# Minibinder variants against a CheY-like chemotaxis protein

The target is a CheY-like chemotaxis protein from Bacteroidota, or possibly one domain of it. The site is a mostly helical surface with an adjoining loop, and the binder is an 82-residue minibinder that faces it with helices 1 and 2.

Target sequence: MIVVDALKILIAEDVESNFLYLNAVLSKIKAKIIWAKNGREAVEMFRQHDDIDLVLMDLQMPEMNGYDATRLIKDINPNVPVIAQTAFAMAEDRSKALDAGCDEYLAKPIRSKDLLNLVERFMHV

Starting binder sequence: SHPFADILRKMLGALINNGSEKSLRNFLKFIIPQVKAEFEDKVVDAALDQLVRENDIENLTKAQAIAGIEQVIDIVMEKEDQ

In silico complex, binder last:
């Protein structure tokens, strides 16, 4: 376990308020945050940083959606955990997330405790 | 101790000096459902619903949007004091 070093988390989110929220919540665990504002940026930043521990992926972004971004990221590193975020918690949306390679799924609005509990599971594995 | 109010204050701090009217209105619109989800408390929900009824959020000035955000923070702090 290399929990001593801060987790490096890539957040792919085009909505500033949602990013600021996630960043503020994750500051409680002193995570190091990289912000991508669309799917294309998310893939590019994942290529540039070989030490990303976890990806929080908004599935509905402009330029490149989160499903396509997830597929490309998993092509680069199939083992990196990808947690999907979506405003739509229907079974069809969950199935699409799993098909793209997402490891976990959170429906918006995301409670701070649920986010921290989920991320903590990956810190202690 | 006010853990969720502290989250909201950190977000506000990121926006208050350089944020536009639109950014602050969007932040206010974001935090209302977020607070409802966080606490699932009917008294909190009623206070937030009253804030929405009393304000035309789409047309607030920068100062008014900040004041609305601070009212939400006060509601959260009052809840967290319980």
């Amino acid at each position: 376990m290399i929990v001593v070093d801060a987790l490096k988390i890539l957040i792919a989110e085009d909505v500033e308020s949602n990013f600021l929220y996630l960043n503020a919540v994750l500051s409680k665990i002193k995570a190091k945050i990289i912000w991508a504002k669309n799917g294309r940026e998310a893939v590019e930043m994942f290529r540039q940083h070989d030490d990303i521990d976890l990806v929080l992926m908004d599935l509905q972004m402009p330029e490149m959606n989160g499903y396509d971004a997830t597929r490309l990221i998993k092509d680069i590193n199939p083992n990196v955990p990808v947690i999907a975020q979506t405003a739509f918690a229907m079974a069809e949306d969950r199935s699409k997330a799993l098909d793209a390679g997402c490891d976990e799924y959170l429906a918006k609005p995301i409670r701070s405790k649920d986010l921290l509990n989920l991320v903590e599971r990956f810190m202690h594995v | 101790s006010h853990p969720f109010a502290d989250i909201l204050r950190k977000m506000l701090g990121a926006l208050i000096n350089n944020g536009s009217e639109k950014s602050l209105r969007n932040f206010l619109k974001f935090i209302i459902p977020q607070v409802k989800a966080e606490f699932e408390d009917k008294v909190v929900d009623a206070a937030l619903d009253q804030l929405v009824r009393e304000n035309d959020i789409e047309n607030l000035t920068k100062a008014q949007a900040i004041a609305g955000i601070e009212q939400v923070i006060d509601i959260v702090m009052e809840k967290e004091d319980q």

On the target, a helical stretch runs from Glu16 to Lys28, with Leu20, Tyr21, Ala24 and Val25 forming a largely nonpolar patch. Beside it, target Pro109, Ile110 and Arg111 lie in a loop that leads into another helix at Ser112.

All structures and outcomes here are computed, not measured. Each variant is built on and compared with the reference, meaning the best design so far, and every replacement is in the binder.

## Helix 2 and the edges of the target helix

Phe30→Gln replaces a helix 2 ring that rests against target Ser17, Asn18 and Tyr21. The variant will presumably bind far more weakly than the reference, which remains the starting design. Gln30 touches and hydrogen-bonds to target Ser17 but loses the other partners, suggesting that this bond is poor compensation for the wider contact.

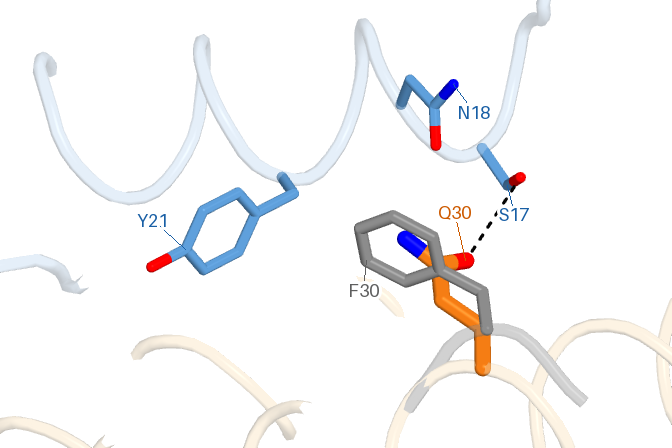
Phe30→Gln beside target Ser17, Asn18 and Tyr21, with the old side chain in gray, the new one in orange and target residues in blue. In every panel, a dashed line is a polar contact in that particular model; the text counts only contacts that most of the models share.

Ser23→Arg lengthens a helix 2 residue that only grazes target Glu16. Predicted affinity improves, and the variant becomes the reference. Arg23 forms a salt bridge with target Glu16, while binder Lys10 settles against target Ser27. The gain probably comes from arginine reaching a carboxylate that serine is too short to engage.

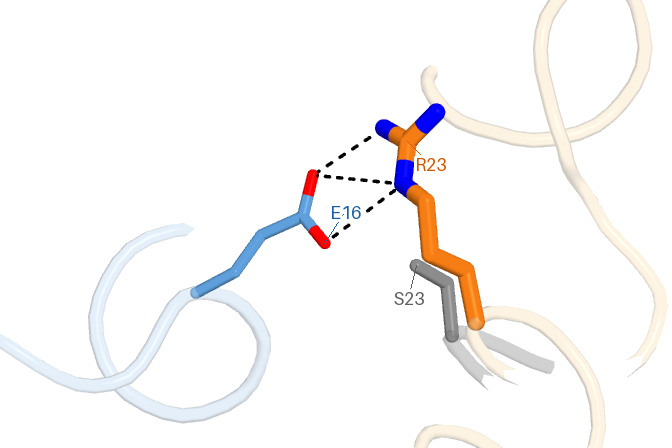
Ser23→Arg beside target Glu16.

Lys10→Gln removes a charge from helix 1, where the lysine lies against target Ala24 and Ser27. The modelled association is stronger than in the reference, so Gln10 is carried forward with Arg23. Glutamine keeps the contact with target Ala24 and hydrogen-bonds to target Ser27. A neutral amide may suit this spot better than a positive charge, given that target Lys28 is nearby.

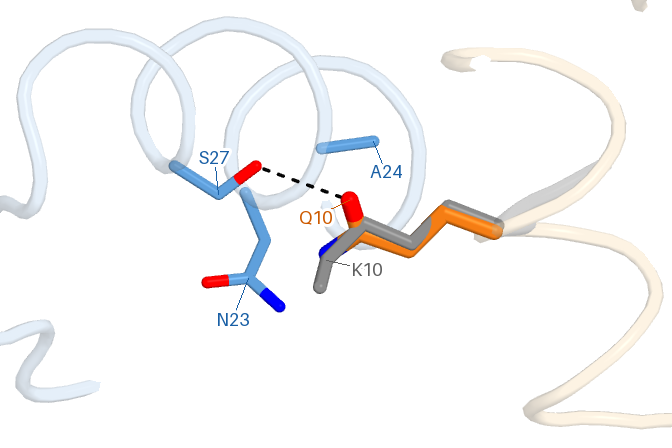
Lys10→Gln with target Asn23, Ala24 and Ser27.

Arg23→Lys changes the basic residue paired with target Glu16. Following this replacement, computed binding is reduced, and Arg23 stays. Lysine still makes the salt bridge, so charge pairing alone does not explain the difference. Arginine's broad, flat end group may offer better hydrogen-bond geometry.

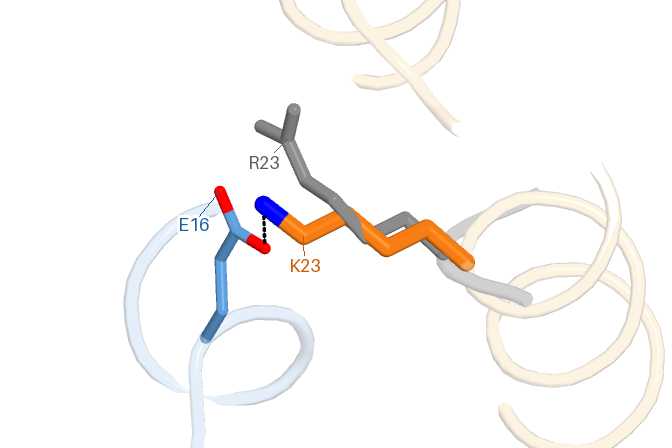
Arg23→Lys beside target Glu16.

## The nonpolar patch and its flanks

Leu15→Glu and Glu40→Gln together alter a helix 1 residue lying on target Leu20 and a loop residue salt-bridged to target Arg111. This variant is expected to bind far more weakly than the reference and is set aside. Glu15 sits close to the like charge of target Glu16, and Gln40 has no lasting contact, although binder Glu38 gains a backbone hydrogen bond with target Arg111. Repulsion, lost nonpolar contact and the lost salt bridge could all contribute.

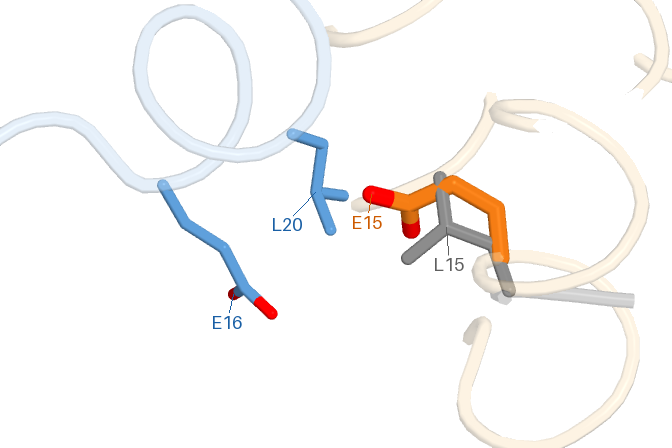
Leu15→Glu with target Glu16 and Leu20.

Phe4→Ile and Ile7→Met both fall in helix 1, where Phe4 meets target Tyr21 and Ser112, and Ile7 meets target Tyr21, Val25 and Lys28. Predicted affinity is sharply reduced, and neither is kept. Ile4 only brushes target Ser112, Met7 adds target Ala24 to the old partners, and binder Glu38 gains a hydrogen bond to target Tyr21. Both new side chains are nonpolar, so their shapes may be at fault, but their effects cannot be separated.

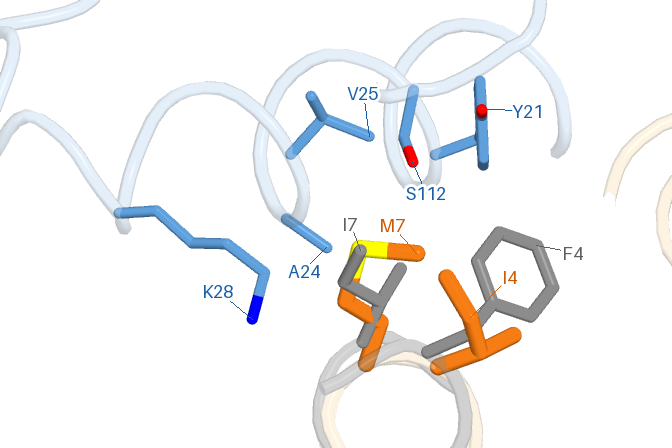
Phe4→Ile and Ile7→Met with target Tyr21, Ala24, Val25, Lys28 and Ser112.

Arg23→Ala with Phe30→Gln replaces both the partner of target Glu16 and the ring over target Ser17, Asn18 and Tyr21. The modelled association is far weaker than in the reference, which stands. Ala23 loses contact, and Gln30 holds only a hydrogen bond to target Ser17. Elsewhere, binder Ala14 meets target Leu20 and binder Ala37 gains a backbone hydrogen bond with target Arg111. Gln30 is already very costly alone, so the price of Ala23 is unclear.

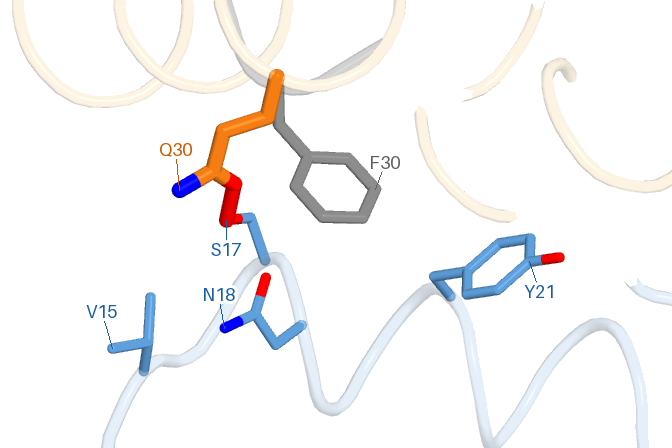
Phe30→Gln with target Val15, Ser17, Asn18 and Tyr21.

Phe27→Leu and Ala47→Lys change a helix 2 residue that skims target Ser17 and a helix 3 residue with no stable target contact. Following these replacements, predicted binding is enhanced, and both join Gln10 and Arg23 in the reference. Leu27 still only skims the serine and Lys47 finds no partner. The contacts do not explain the gain, and neither replacement can be credited alone.

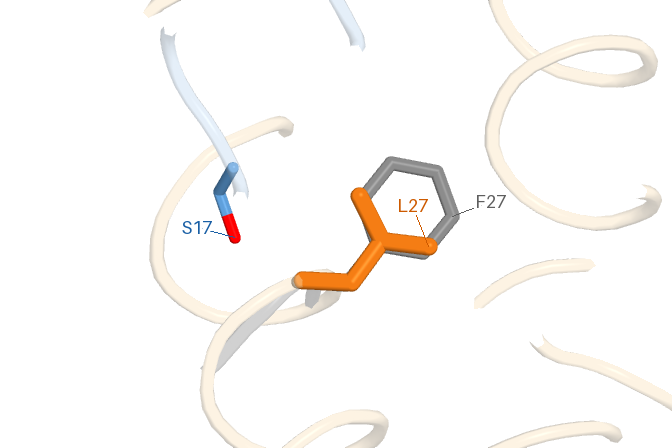
Phe27→Leu beside target Ser17.

## Around target Tyr21

Phe30→Asn puts a short amide in place of the ring that covers target Ser17, Asn18 and Tyr21. The variant will presumably bind on par with the reference, which keeps Phe30. Asn30 rests on target Ser17 and hydrogen-bonds to target Asn18. That bond, which glutamine does not make, may offset the lost ring, although the two amides are tested on different references.

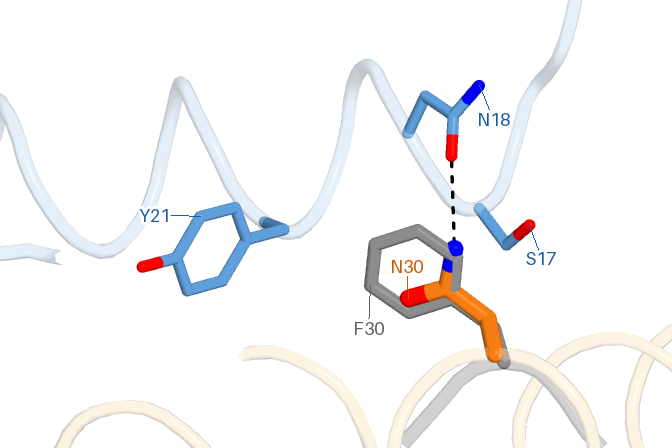
Phe30→Asn with target Ser17, Asn18 and Tyr21.

Ile7→Thr shrinks a side chain that now contacts target Tyr21, Ala24, Val25 and Lys28. Computed affinity is essentially unchanged, and Ile7 stays. Thr7 remains against target Tyr21 and Ala24 and hydrogen-bonds to target Lys28, which plausibly makes up for the smaller nonpolar surface.

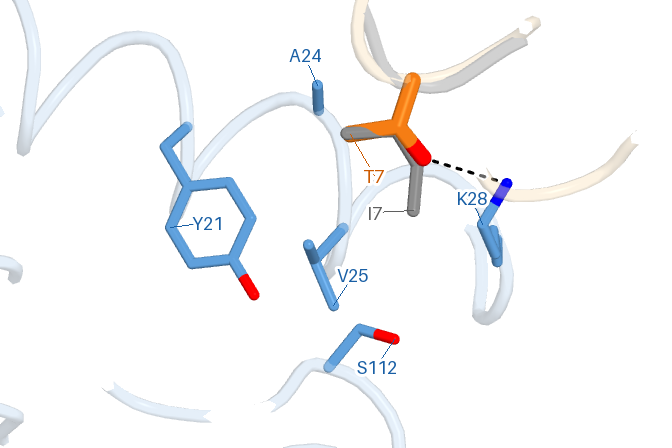
Ile7→Thr with target Tyr21, Ala24, Val25 and Lys28.

Phe4→Asn exchanges the ring lying against target Tyr21 and Ser112 for a small polar group. The modelled association is about as strong as in the reference, which retains Phe4. Asn4 hydrogen-bonds to target Ser112, and binder Glu38 comes to rest on target Arg111. These contacts may balance the loss at the tyrosine.

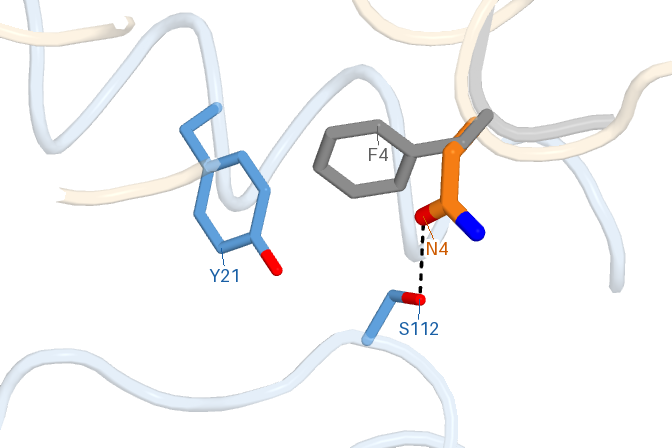
Phe4→Asn with target Tyr21 and Ser112.

Gln34→Ile replaces a helix 2 residue that leans on target Tyr21 and hydrogen-bonds both to it and to the backbone of target Ile110. Predicted binding is about the same afterwards, and Gln34 stays. Ile34 lies against target Tyr21 and Pro109, so nonpolar contact appears able to stand in for the hydrogen bonds.

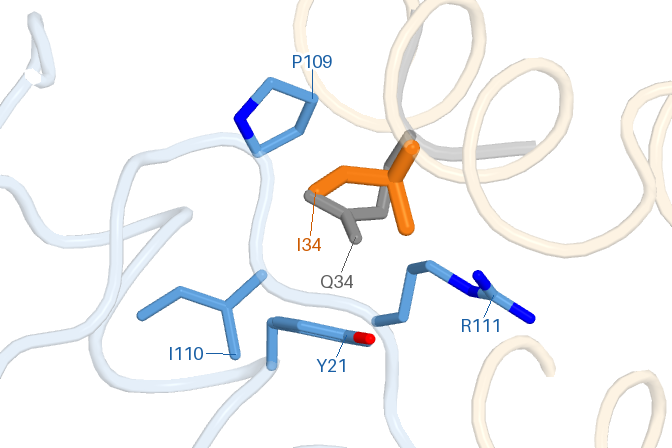
Gln34→Ile with target Tyr21, Pro109, Ile110 and Arg111.

## Helix 1 and the region of the target loop

Ile7→Val with Glu38→Asn shortens two side chains. Ile7 touches target Tyr21, Ala24, Val25 and Lys28, while Glu38 in helix 2 sits against target Ser112 and hydrogen-bonds to its side chain and backbone. The variant is expected to bind on par with the reference and is not adopted. Val7 gives up only target Lys28, and Asn38 keeps a hydrogen bond to the serine, which apparently preserves enough of both contacts.

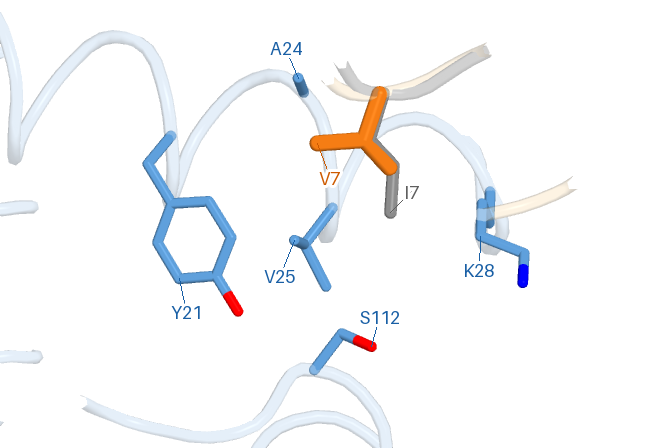
Ile7→Val with target Tyr21, Ala24, Val25 and Lys28.

Leu24→Val and Glu40→Gln alter a helix 2 residue with no regular target partner and a loop residue that, in this reference, only brushes target Arg111. Predicted affinity is essentially unchanged, and the reference stands. Neither new residue holds a target contact. Glu40 has no salt bridge left to lose here, so this result does not settle its share in the earlier pairing with Leu15→Glu.

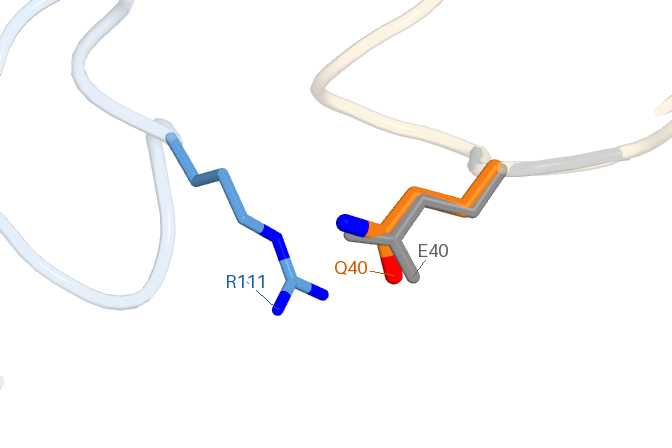
Glu40→Gln beside target Arg111.

Ile7→Leu and Met11→Asn fall on successive turns of helix 1. Ile7 spans the target patch from Tyr21 to Lys28, and Met11 covers target Leu20 and Tyr21. The modelled association is weaker than in the reference, so neither is kept. Leu7 loses target Lys28, Asn11 loses target Tyr21, and binder Phe4 leaves target Ser112. A short polar residue on the nonpolar patch is a plausible cause, though leucine's different shape may also matter.

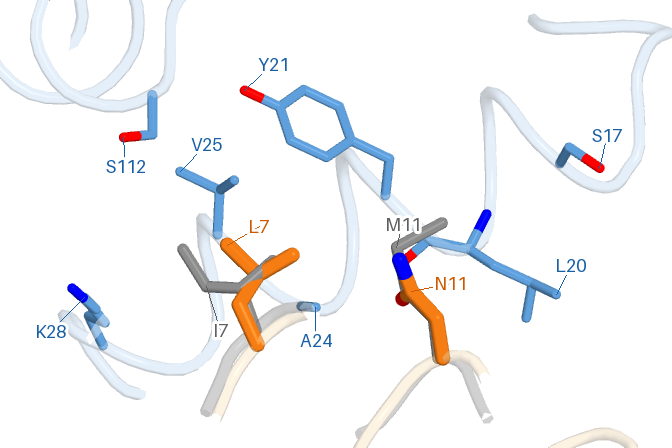
Ile7→Leu and Met11→Asn with target Leu20, Tyr21, Ala24, Val25, Lys28 and Ser112.

Glu38→Asp shortens the acid that touches and hydrogen-bonds to target Ser112. Following the replacement, computed binding is effectively unaltered, and Glu38 stays. Asp38 still bonds to the serine's side chain and backbone, and it lies against target Arg111. Accepting hydrogen bonds seems to matter more here than length.

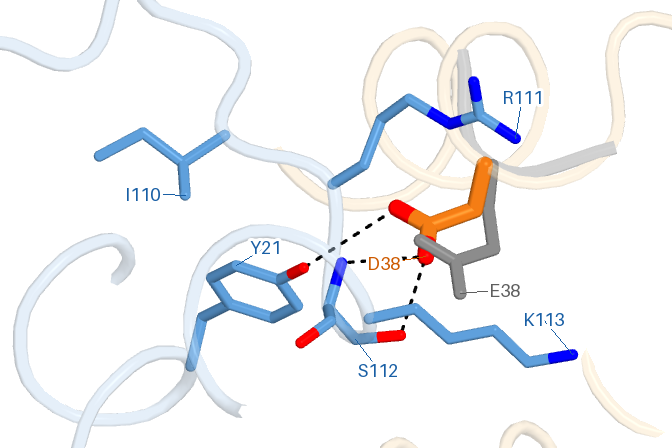
Glu38→Asp with target Tyr21, Ile110, Arg111, Ser112 and Lys113.

## The start of helix 1 and the face of helix 2

Pro3→Glu places an acid at a position that makes only glancing contact with target Lys28. The variant will presumably bind much like the reference, which keeps Pro3. Glu3 is just as marginal and forms no salt bridge, suggesting that an opposite charge adds little when it is merely nearby.

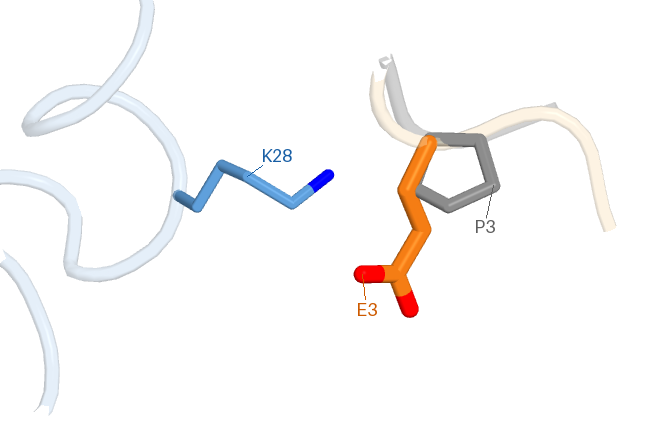
Pro3→Glu beside target Lys28.

Pro3→Glu with Arg23→Gln combines that replacement near target Lys28 with a change to the arginine salt-bridged to target Glu16. Predicted affinity is about the same, and neither is carried forward. Glu3 again hardly meets the lysine, while Gln23 lies against target Glu16 and hydrogen-bonds to it. Together with the lysine variant, this suggests that fit counts for more than charge at binder position 23.

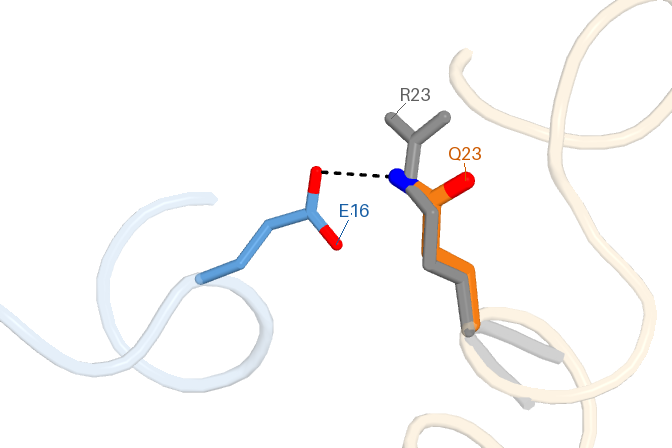
Arg23→Gln beside target Glu16.

Phe4→Thr and Gln34→Val change two neighbours of target Tyr21, of which Phe4 also touches target Ser112 and Gln34 bonds to the backbone of target Ile110. The modelled association is about as strong as in the reference, which is retained. Thr4 loses steady contact, Val34 stays on the tyrosine, and binder Glu38 no longer presses against target Ser112. The contacts do not explain why these losses are tolerated.

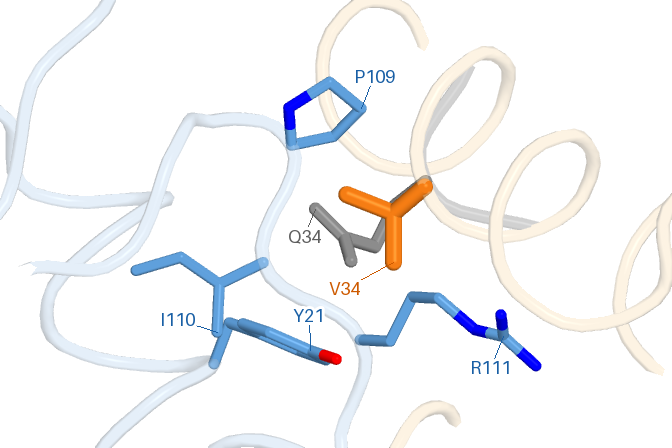
Gln34→Val with target Tyr21, Pro109, Ile110 and Arg111.

## The whole interface

The best design carries Lys10→Gln, Ser23→Arg, Phe27→Leu and Ala47→Lys. It is predicted to bind far better than the starting design, and its interface is modelled with confidence.

Final binder sequence: SHPFADILRQMLGALINNGSEKRLRNLLKFIIPQVKAEFEDKVVDAKLDQLVRENDIENLTKAQAIAGIEQVIDIVMEKEDQ

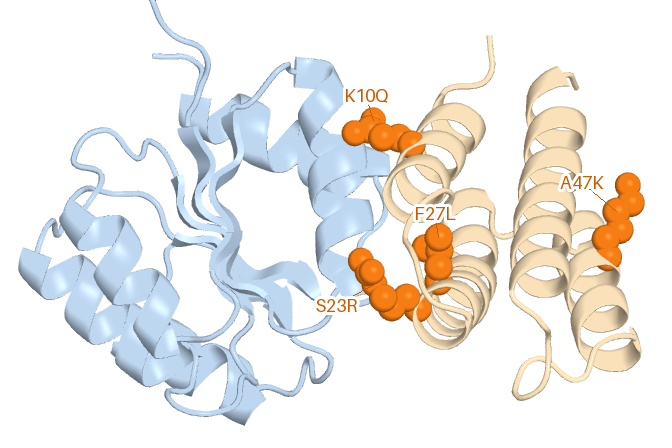
The final complex, with the target in pale blue, the binder in pale orange and side chains that differ from the start as orange spheres.

The predictions favor a binder whose helix 1 covers target Leu20, Tyr21, Ala24 and Val25 with nonpolar side chains, here Phe4, Ile7, Met11 and Leu15. Binder position 7 tolerates the smaller, similarly branched valine and threonine, and position 4 tolerates asparagine or threonine. At position 10, a neutral glutamine bonded to target Ser27 is preferred to lysine.

On helix 2, the predictions favor arginine at position 23 to engage target Glu16, with glutamine comparable alongside Glu3. Position 30 is best served by phenylalanine or asparagine, both of which reach target Ser17 and Asn18. Position 34 can be polar or nonpolar while touching target Tyr21, and position 38 suits a hydrogen-bond acceptor for target Ser112. Binder Ala37 rests on target Pro109 but is untested, and Leu27 and Lys47 are favored as a pair despite making little contact.

The predictions argue against glutamine at binder position 30 and against lysine in place of Arg23. They also disfavor Glu15 with Gln40, Ile4 with Met7, and Leu7 with Asn11, all combinations that disturb the binder's cover over target Leu20 or Tyr21.